# Varying a minibinder against SecB

The target is the protein-export protein SecB from Alphaproteobacteria.

Target sequence: MVDKKANGTAAPETQVQAPLVVNAQYVKDLSFENPAPLANIMNNEERPSISIHIEAQAHNIAEQSFEVVLRIRVDAKRKEAQVFLLDLEYAGAFTIGSEVPEEYIRPILMIECPRILFPFARNIVAMTTQEGGYPALLLTPVDFADLYQRQAAQEPAQEEKTQQDKASDQEIIQ

Starting minibinder sequence: GRKVFRVEYENGDVAEVVWDEDRGTAVQTLRVLGETETRTILAEVEEDARLALKTFLFMYKVYKAIVERRRRAAQ

Here is the predicted structure of the unmutated complex.
Amino acid sequence: MVDKKANGTAAPETQVQAPLVVNAQYVKDLSFENPAPLANIMNNEERPSISIHIEAQAHNIAEQSFEVVLRIRVDAKRKEAQVFLLDLEYAGAFTIGSEVPEEYIRPILMIECPRILFPFARNIVAMTTQEGGYPALLLTPVDFADLYQRQAAQEPAQEEKTQQDKASDQEIIQ
Amino acid sequence: GRKVFRVEYENGDVAEVVWDEDRGTAVQTLRVLGETETRTILAEVEEDARLALKTFLFMYKVYKAIVERRRRAAQ
Repeated sequence: MVDKKANGTAAPETQVQAPLVVNAQYVKDLSFENPAPLANIMNNEERPSISIHIEAQAHNIAEQSFEVVLRIRVDAKRKEAQVFLLDLEYAGAFTIGSEVPEEYIRPILMIECPRILFPFARNIVAMTTQEGGYPALLLTPVDFADLYQRQAAQEPAQEEKTQQDKASDQEIIQ
Repeated sequence: GRKVFRVEYENGDVAEVVWDEDRGTAVQTLRVLGETETRTILAEVEEDARLALKTFLFMYKVYKAIVERRRRAAQ
């Protein structure tokens, strides 16, 4: 029966009530510098020092609509010689429901939105480093809720340059 | 495998993340005062799912505030 209820399919408009809608996700910018791949790949005696910097930013693009950009910078060095540099801006366009109280808007943008974006960005970092001829770099999970709380306490930027025998340190600046 | 991370409230509300390790995904479910919101996310490791639950507990507060506001407006 093709009736007039097909236009109104009896389904309530529940999506109008969602506090957060993911409208789109995309790579906004990706650069990868790999200046001496053969020499660097074949060097088994010196592990590079890996520094990872992660930050999130949000800006309004229209009424109730925001772009959240997750920027990830990976800098691999031996002493001061660059092995590779990866700089990724992975972003999403989000709609915040009009019923969301004002005090929740920024925490959603700085906690939930980056959490949604991060696994996709992590996959891009892993694939890019692997295609650069290195072992795939698997970023560790990030607690954006904890970092948001620390940013509220006016945390200064931290620098990590110390290489341990394996794991890299991740620093998040919001 | 499959793992479930769940918080159940006295009023019957639920925040849940069901992690499917083989697919590298998780299904987040939030039930608030009889209304349900579900989202599928990427979760390649167990800690992804645990952190998803943590931020989802924040989203529970947001959904609850919305539903409570609607109930007051209806009275």

Every structure and binding outcome here comes from computation, and none has been measured.

## 1. T to M at position 55: gain, loss or no change?

A loss in predicted affinity against the starting design, which remains the template, the best design so far. T55, on the binder's helix, rests against the target's I111 and R115. Methionine keeps those contacts and reaches E112, but binder V62 loses touch with target I108. The site may favor a compact, polar side chain over a long, greasy one.

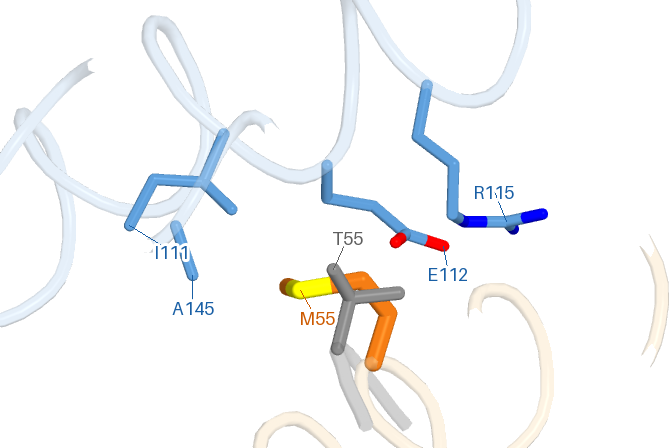
T to M at position 55 beside I111, E112 and R115, with the old side chain gray, the new one orange and target residues blue. These views use one predicted model apiece and draw its polar contacts as dashes; a bond that most other predictions lack is treated as absent in the text.

## 2. Does L to A at position 51 bind worse than the template?

Yes, it is predicted to. The helix's L51 lies against P141 and D143 in a target loop. Alanine reaches neither and only grazes R115, so leucine's hydrophobic bulk probably helps seat this end of the helix.

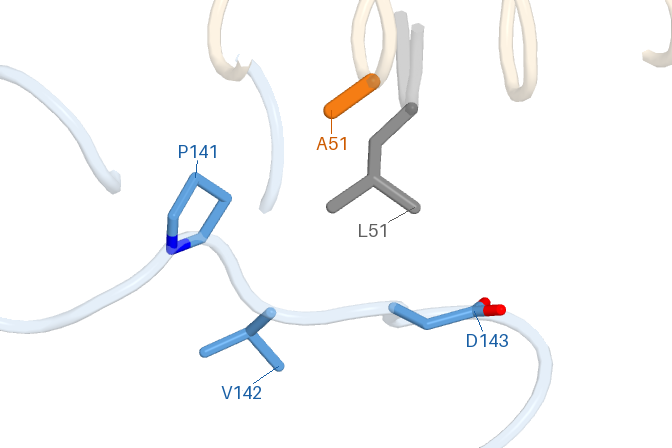
L to A at position 51, near target P141, V142 and D143.

## 3. Do E to Q at position 37 and F to L at position 58 enhance, reduce or preserve affinity?

They enhance predicted affinity, and this variant becomes the template. Position 37, on a binder strand, has no steady target contact with either residue. On the helix, L58 keeps phenylalanine's contacts with target Y104, P107 and I108 and adds I111. Binder A65 and R70 also pick up target P101 and V16, respectively. Leucine may fit the hydrophobic patch better than a flat ring, though neither change is tested alone.

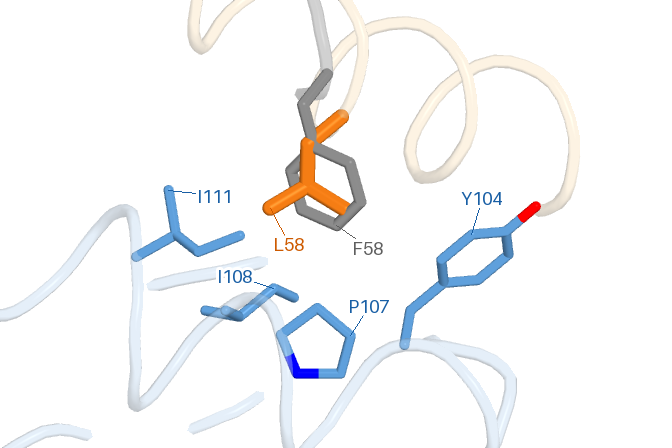
F to L at position 58, against target Y104, P107, I108 and I111.

## 4. Is L to K at position 58 likely to gain or lose affinity?

It is likely to lose affinity. Lysine abandons leucine's patch and touches target A145 instead. The binder shifts, making some new contacts but losing others, including its K54 against target D143. A charged tip is presumably a poor match for the nonpolar surface leucine covered.

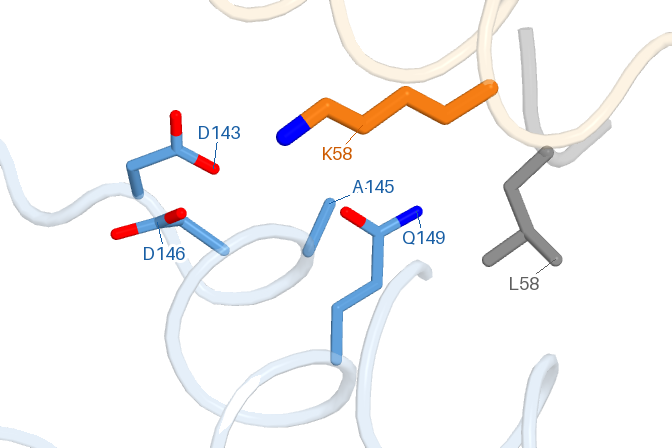
L to K at position 58 near target D143, A145 and D146, with the old binder laid onto the new pose.

## 5. L to M at position 58 with V to I at position 62: gain, loss or no change?

A predicted loss. M58 retains only target I111, while the helix's I62 keeps Y104 and I108 but gives up V100. New polar contacts from binder E35 and R39 apparently do not compensate. Both changes are hydrophobic, which suggests that shape matters here too, although either could be responsible.

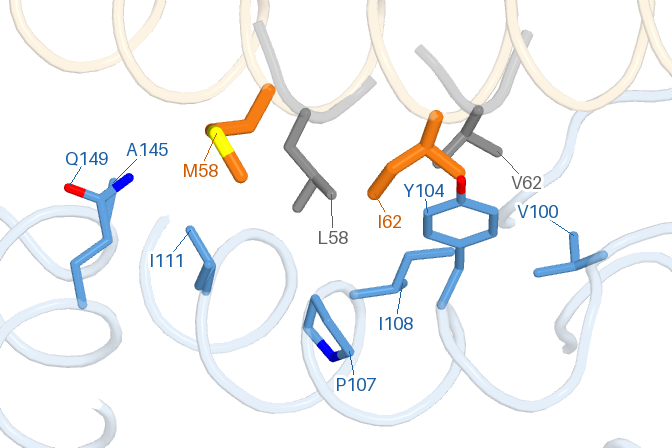
L to M at position 58 and V to I at position 62, near target V100, Y104, I108 and I111.

## 6. Does A to D at position 52 with T to A at position 55 bind worse than the template?

Yes, the modelled binding is weaker. On the helix, D52 keeps alanine's contact with target R115 and adds a salt bridge to it. A55, however, loses threonine's packing and the hydrogen bond it makes to target E112 in this template. That loss may outweigh the bridge, or aspartate may carry a cost of its own.

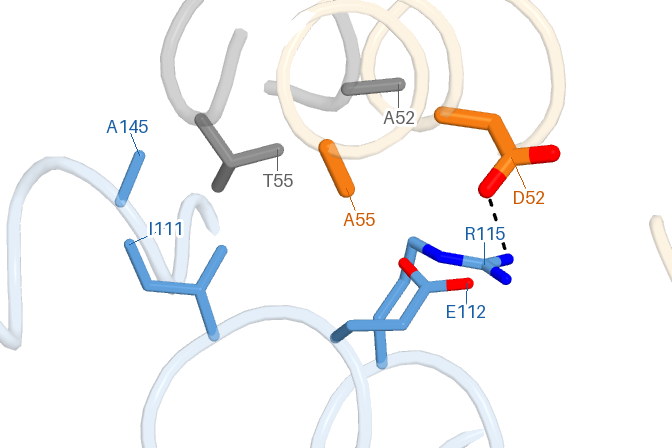
A to D at position 52 and T to A at position 55, beside target I111, E112 and R115.

## 7. Does R to K at position 70 enhance, reduce or preserve affinity?

It roughly preserves predicted affinity, so the template stays. Late in the helix, lysine maintains arginine's salt bridge to target E99 and trades packing against V16 for a hydrogen bond to the Q15 backbone. Either positive side chain seems to serve.

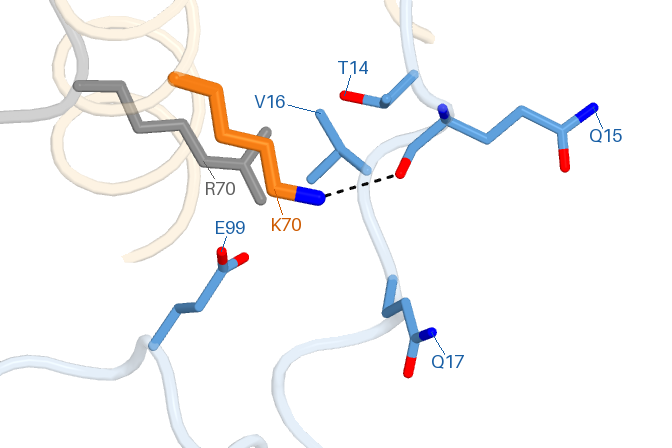
R to K at position 70, near target Q15, V16 and E99.

## 8. Is L to N at position 51 with A to N at position 52 likely to gain or lose affinity?

It is likely to lose a great deal. N52 still touches target R115, but N51 only brushes the loop where leucine lay against P141 and D143. The binder shifts, and its L58 loses target I108. This agrees with a need for hydrophobic bulk at position 51, though N52 may contribute.

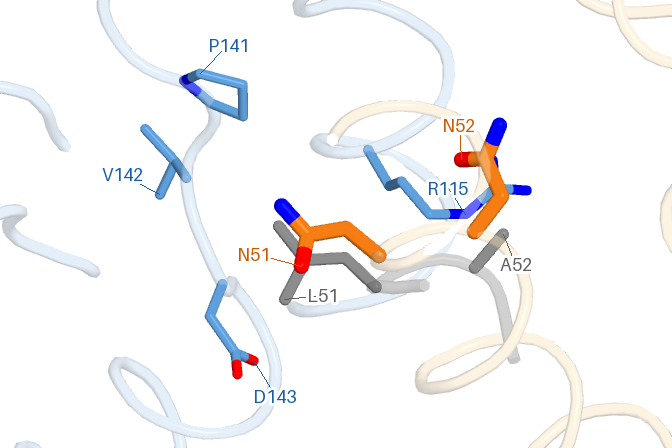
L to N at position 51 and A to N at position 52, near target R115, P141, V142 and D143.

## 9. E to S at position 44: gain, loss or no change?

Essentially no change is predicted, and the template stays. E44, in a binder loop, forms a salt bridge with target R122 and a hydrogen bond with N123. Serine gives up both. They may be worth little because water competes for such polar partners.

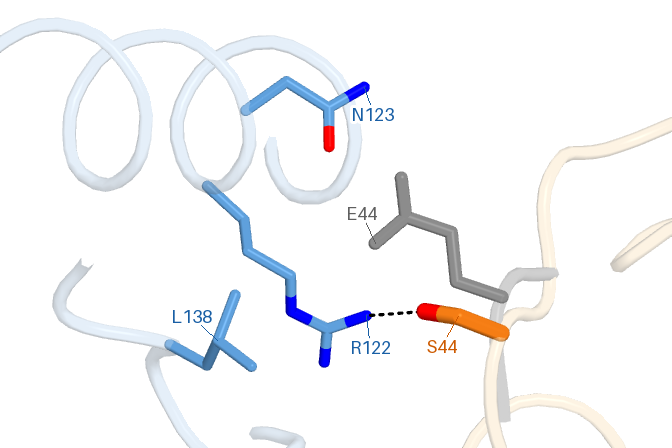
E to S at position 44, beside target R122 and N123.

## 10. Does Q to M at position 28 with Y to L at position 63 bind worse than the template?

No, it is predicted to be about equivalent, and it is not carried forward. Q28, on a binder strand, only skims target E112 and R115 here, whereas methionine settles against R115. On the helix, position 63 switches from target P19 to V16. Both changes could be neutral, or they could cancel.

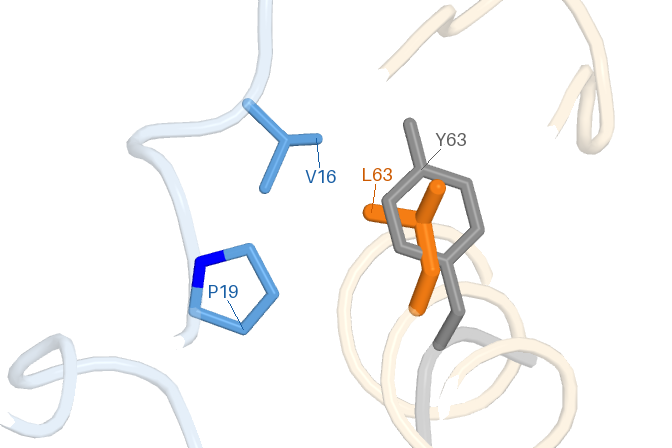
Y to L at position 63, near target V16 and P19.

## 11. Does Y to L at position 63 alone enhance, reduce or preserve affinity?

It enhances predicted affinity and gives a new template. Leucine again trades target P19 for V16. Binder Q37 now hydrogen-bonds to the V16 backbone, and binder R39 lies against target I116. The smaller side chain may let the target's N-terminal stretch settle along the binder's strand. By comparison, M28 appears to have offset this benefit in the previous variant.

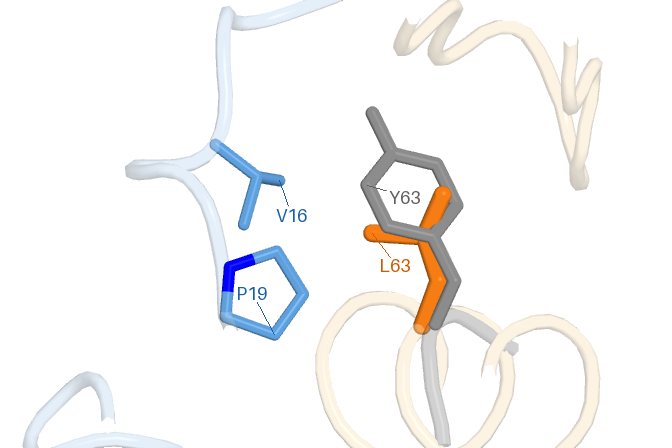
Y to L at position 63 as a single change, with target V16 and P19.

## 12. Is R to A at position 39 with V to M at position 62 likely to gain or lose affinity?

A large loss is likely. From its strand, R39 hydrogen-bonds to the target's L20 backbone and touches I116, and alanine does neither. M62 keeps valine's partners, target P19, V100, Y104 and I108. The binder shifts, and its E35 and Q37 lose contacts with target V16. Losing arginine is a plausible cause, but crowding by methionine cannot be excluded.

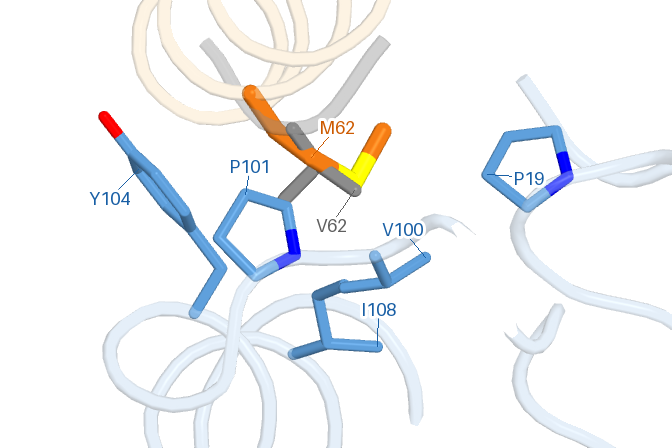
V to M at position 62, among target P19, V100, Y104 and I108.

## 13. V to L at position 67: gain, loss or no change?

No real change is predicted, so valine stays. Leucine extends from the helix to firm up a glancing contact with target V16, while binder R39 loses its packing against I116. The extra contact brings no evident net benefit.

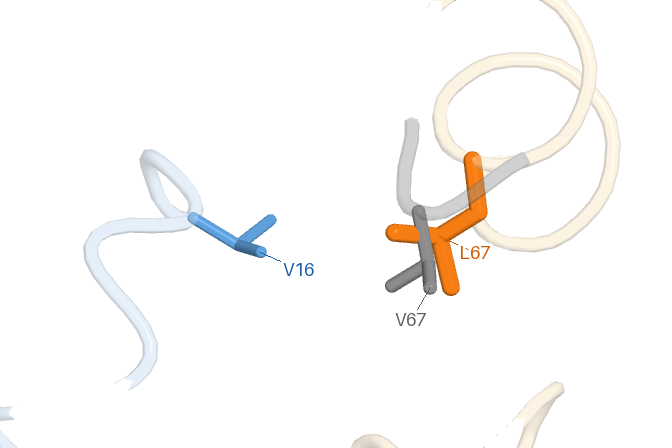
V to L at position 67, next to target V16.

## 14. Does K to V at position 54 with T to V at position 55 bind worse than the template?

Yes, far worse in the prediction. In the template's helix, K54 forms a salt bridge with target D143, and T55 hydrogen-bonds to E112 and R115. Valine's side chain can do neither job, despite resembling threonine in shape. The variant cannot be placed reliably on the target, so its contacts are unknown and neither change can be singled out.

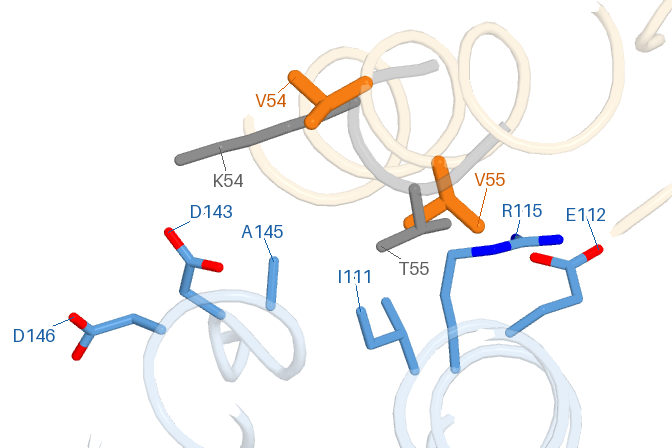
K to V at position 54 and T to V at position 55, with target E112, R115 and D143.

## 15. Does I to L at position 66 enhance, reduce or preserve affinity?

It reduces predicted affinity. This helix position touches target V16, E99 and V100, and leucine adds P19. However, binder Q37 loses its hydrogen bond to the V16 backbone, and binder A65 loses target P101. Leucine's different branching may nudge these target loops out of place.

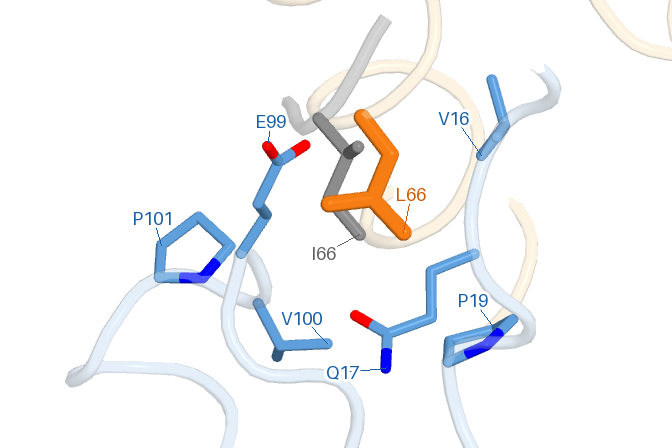
I to L at position 66, among target V16, P19, E99 and V100.

## 16. Is K to W at position 61 likely to gain or lose affinity?

Likely neither, and the template stays. Both side chains reach from the helix to target Y104. The large ring finds no further partner, which suggests a tolerant position at the edge of the interface.

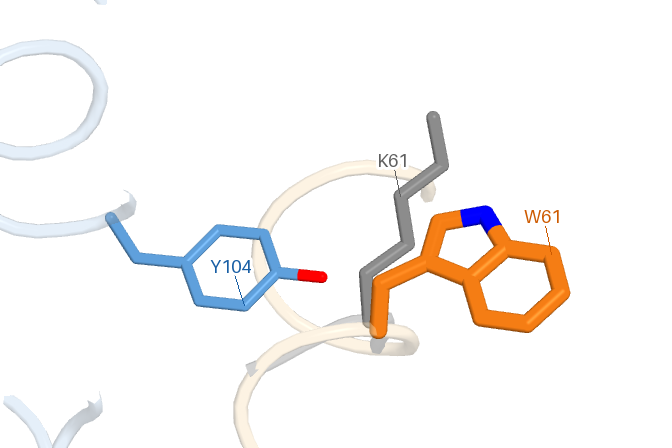
K to W at position 61, beside target Y104.

## 17. E to Q at position 35 with T to Y at position 55: gain, loss or no change?

A predicted loss. On the strand, Q35 keeps most of glutamate's contacts, moving a backbone hydrogen bond from target Q15 to T14. Y55 keeps I111 but leaves E112 and R115, touching A145 and hydrogen-bonding to D143 instead. Tyrosine may be too long for threonine's role, though Q35 could share the cost.

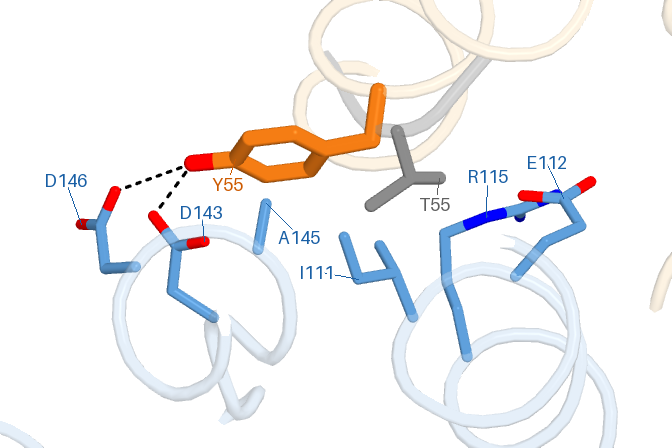
T to Y at position 55, near target I111, E112, R115, D143 and A145.

## What SecB wants from a binder

The best design is variant 11, with a confidently modelled interface and predicted binding far better than the start. It carries E to Q at position 37, F to L at position 58 and Y to L at position 63.

Final sequence: GRKVFRVEYENGDVAEVVWDEDRGTAVQTLRVLGETQTRTILAEVEEDARLALKTFLLMYKVLKAIVERRRRAAQ

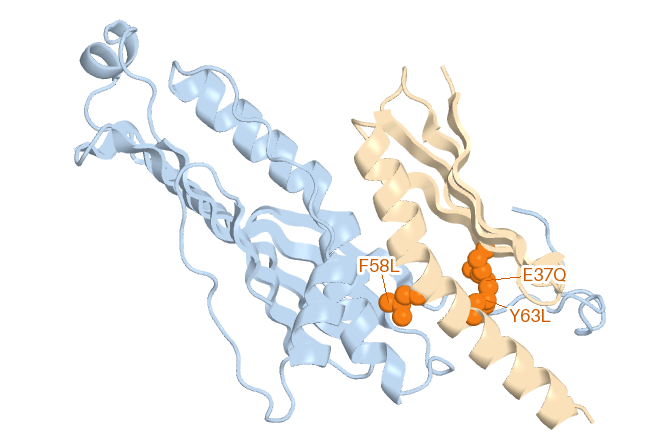
The final complex, with the target pale blue, the binder pale orange and side chains that differ from the start as orange spheres.

The predictions favor medium-sized hydrophobic side chains along the binder's helix. L51 covers the target's P141 loop, and L58, M59 and V62 share the surface around target I108. L63 and I66 meet target V16, with isoleucine preferred over leucine at position 66.

They also favor keeping particular polar groups. Binder T55 hydrogen-bonds to target E112 and R115, and every variant that replaces it fares worse. Binder E35, Q37 and R39 hold the backbone of the target's N-terminal stretch, while K54 and R70 pair with target D143 and E99. Support for R39 and K54 comes only from paired changes. Positions 44, 61, 67 and 70 tolerate the replacements tried.

The predictions argue against shrinking L51, putting a positive charge at position 58, or removing the polar groups at positions 54 and 55 together. Added contacts help little when they displace those the binder already makes.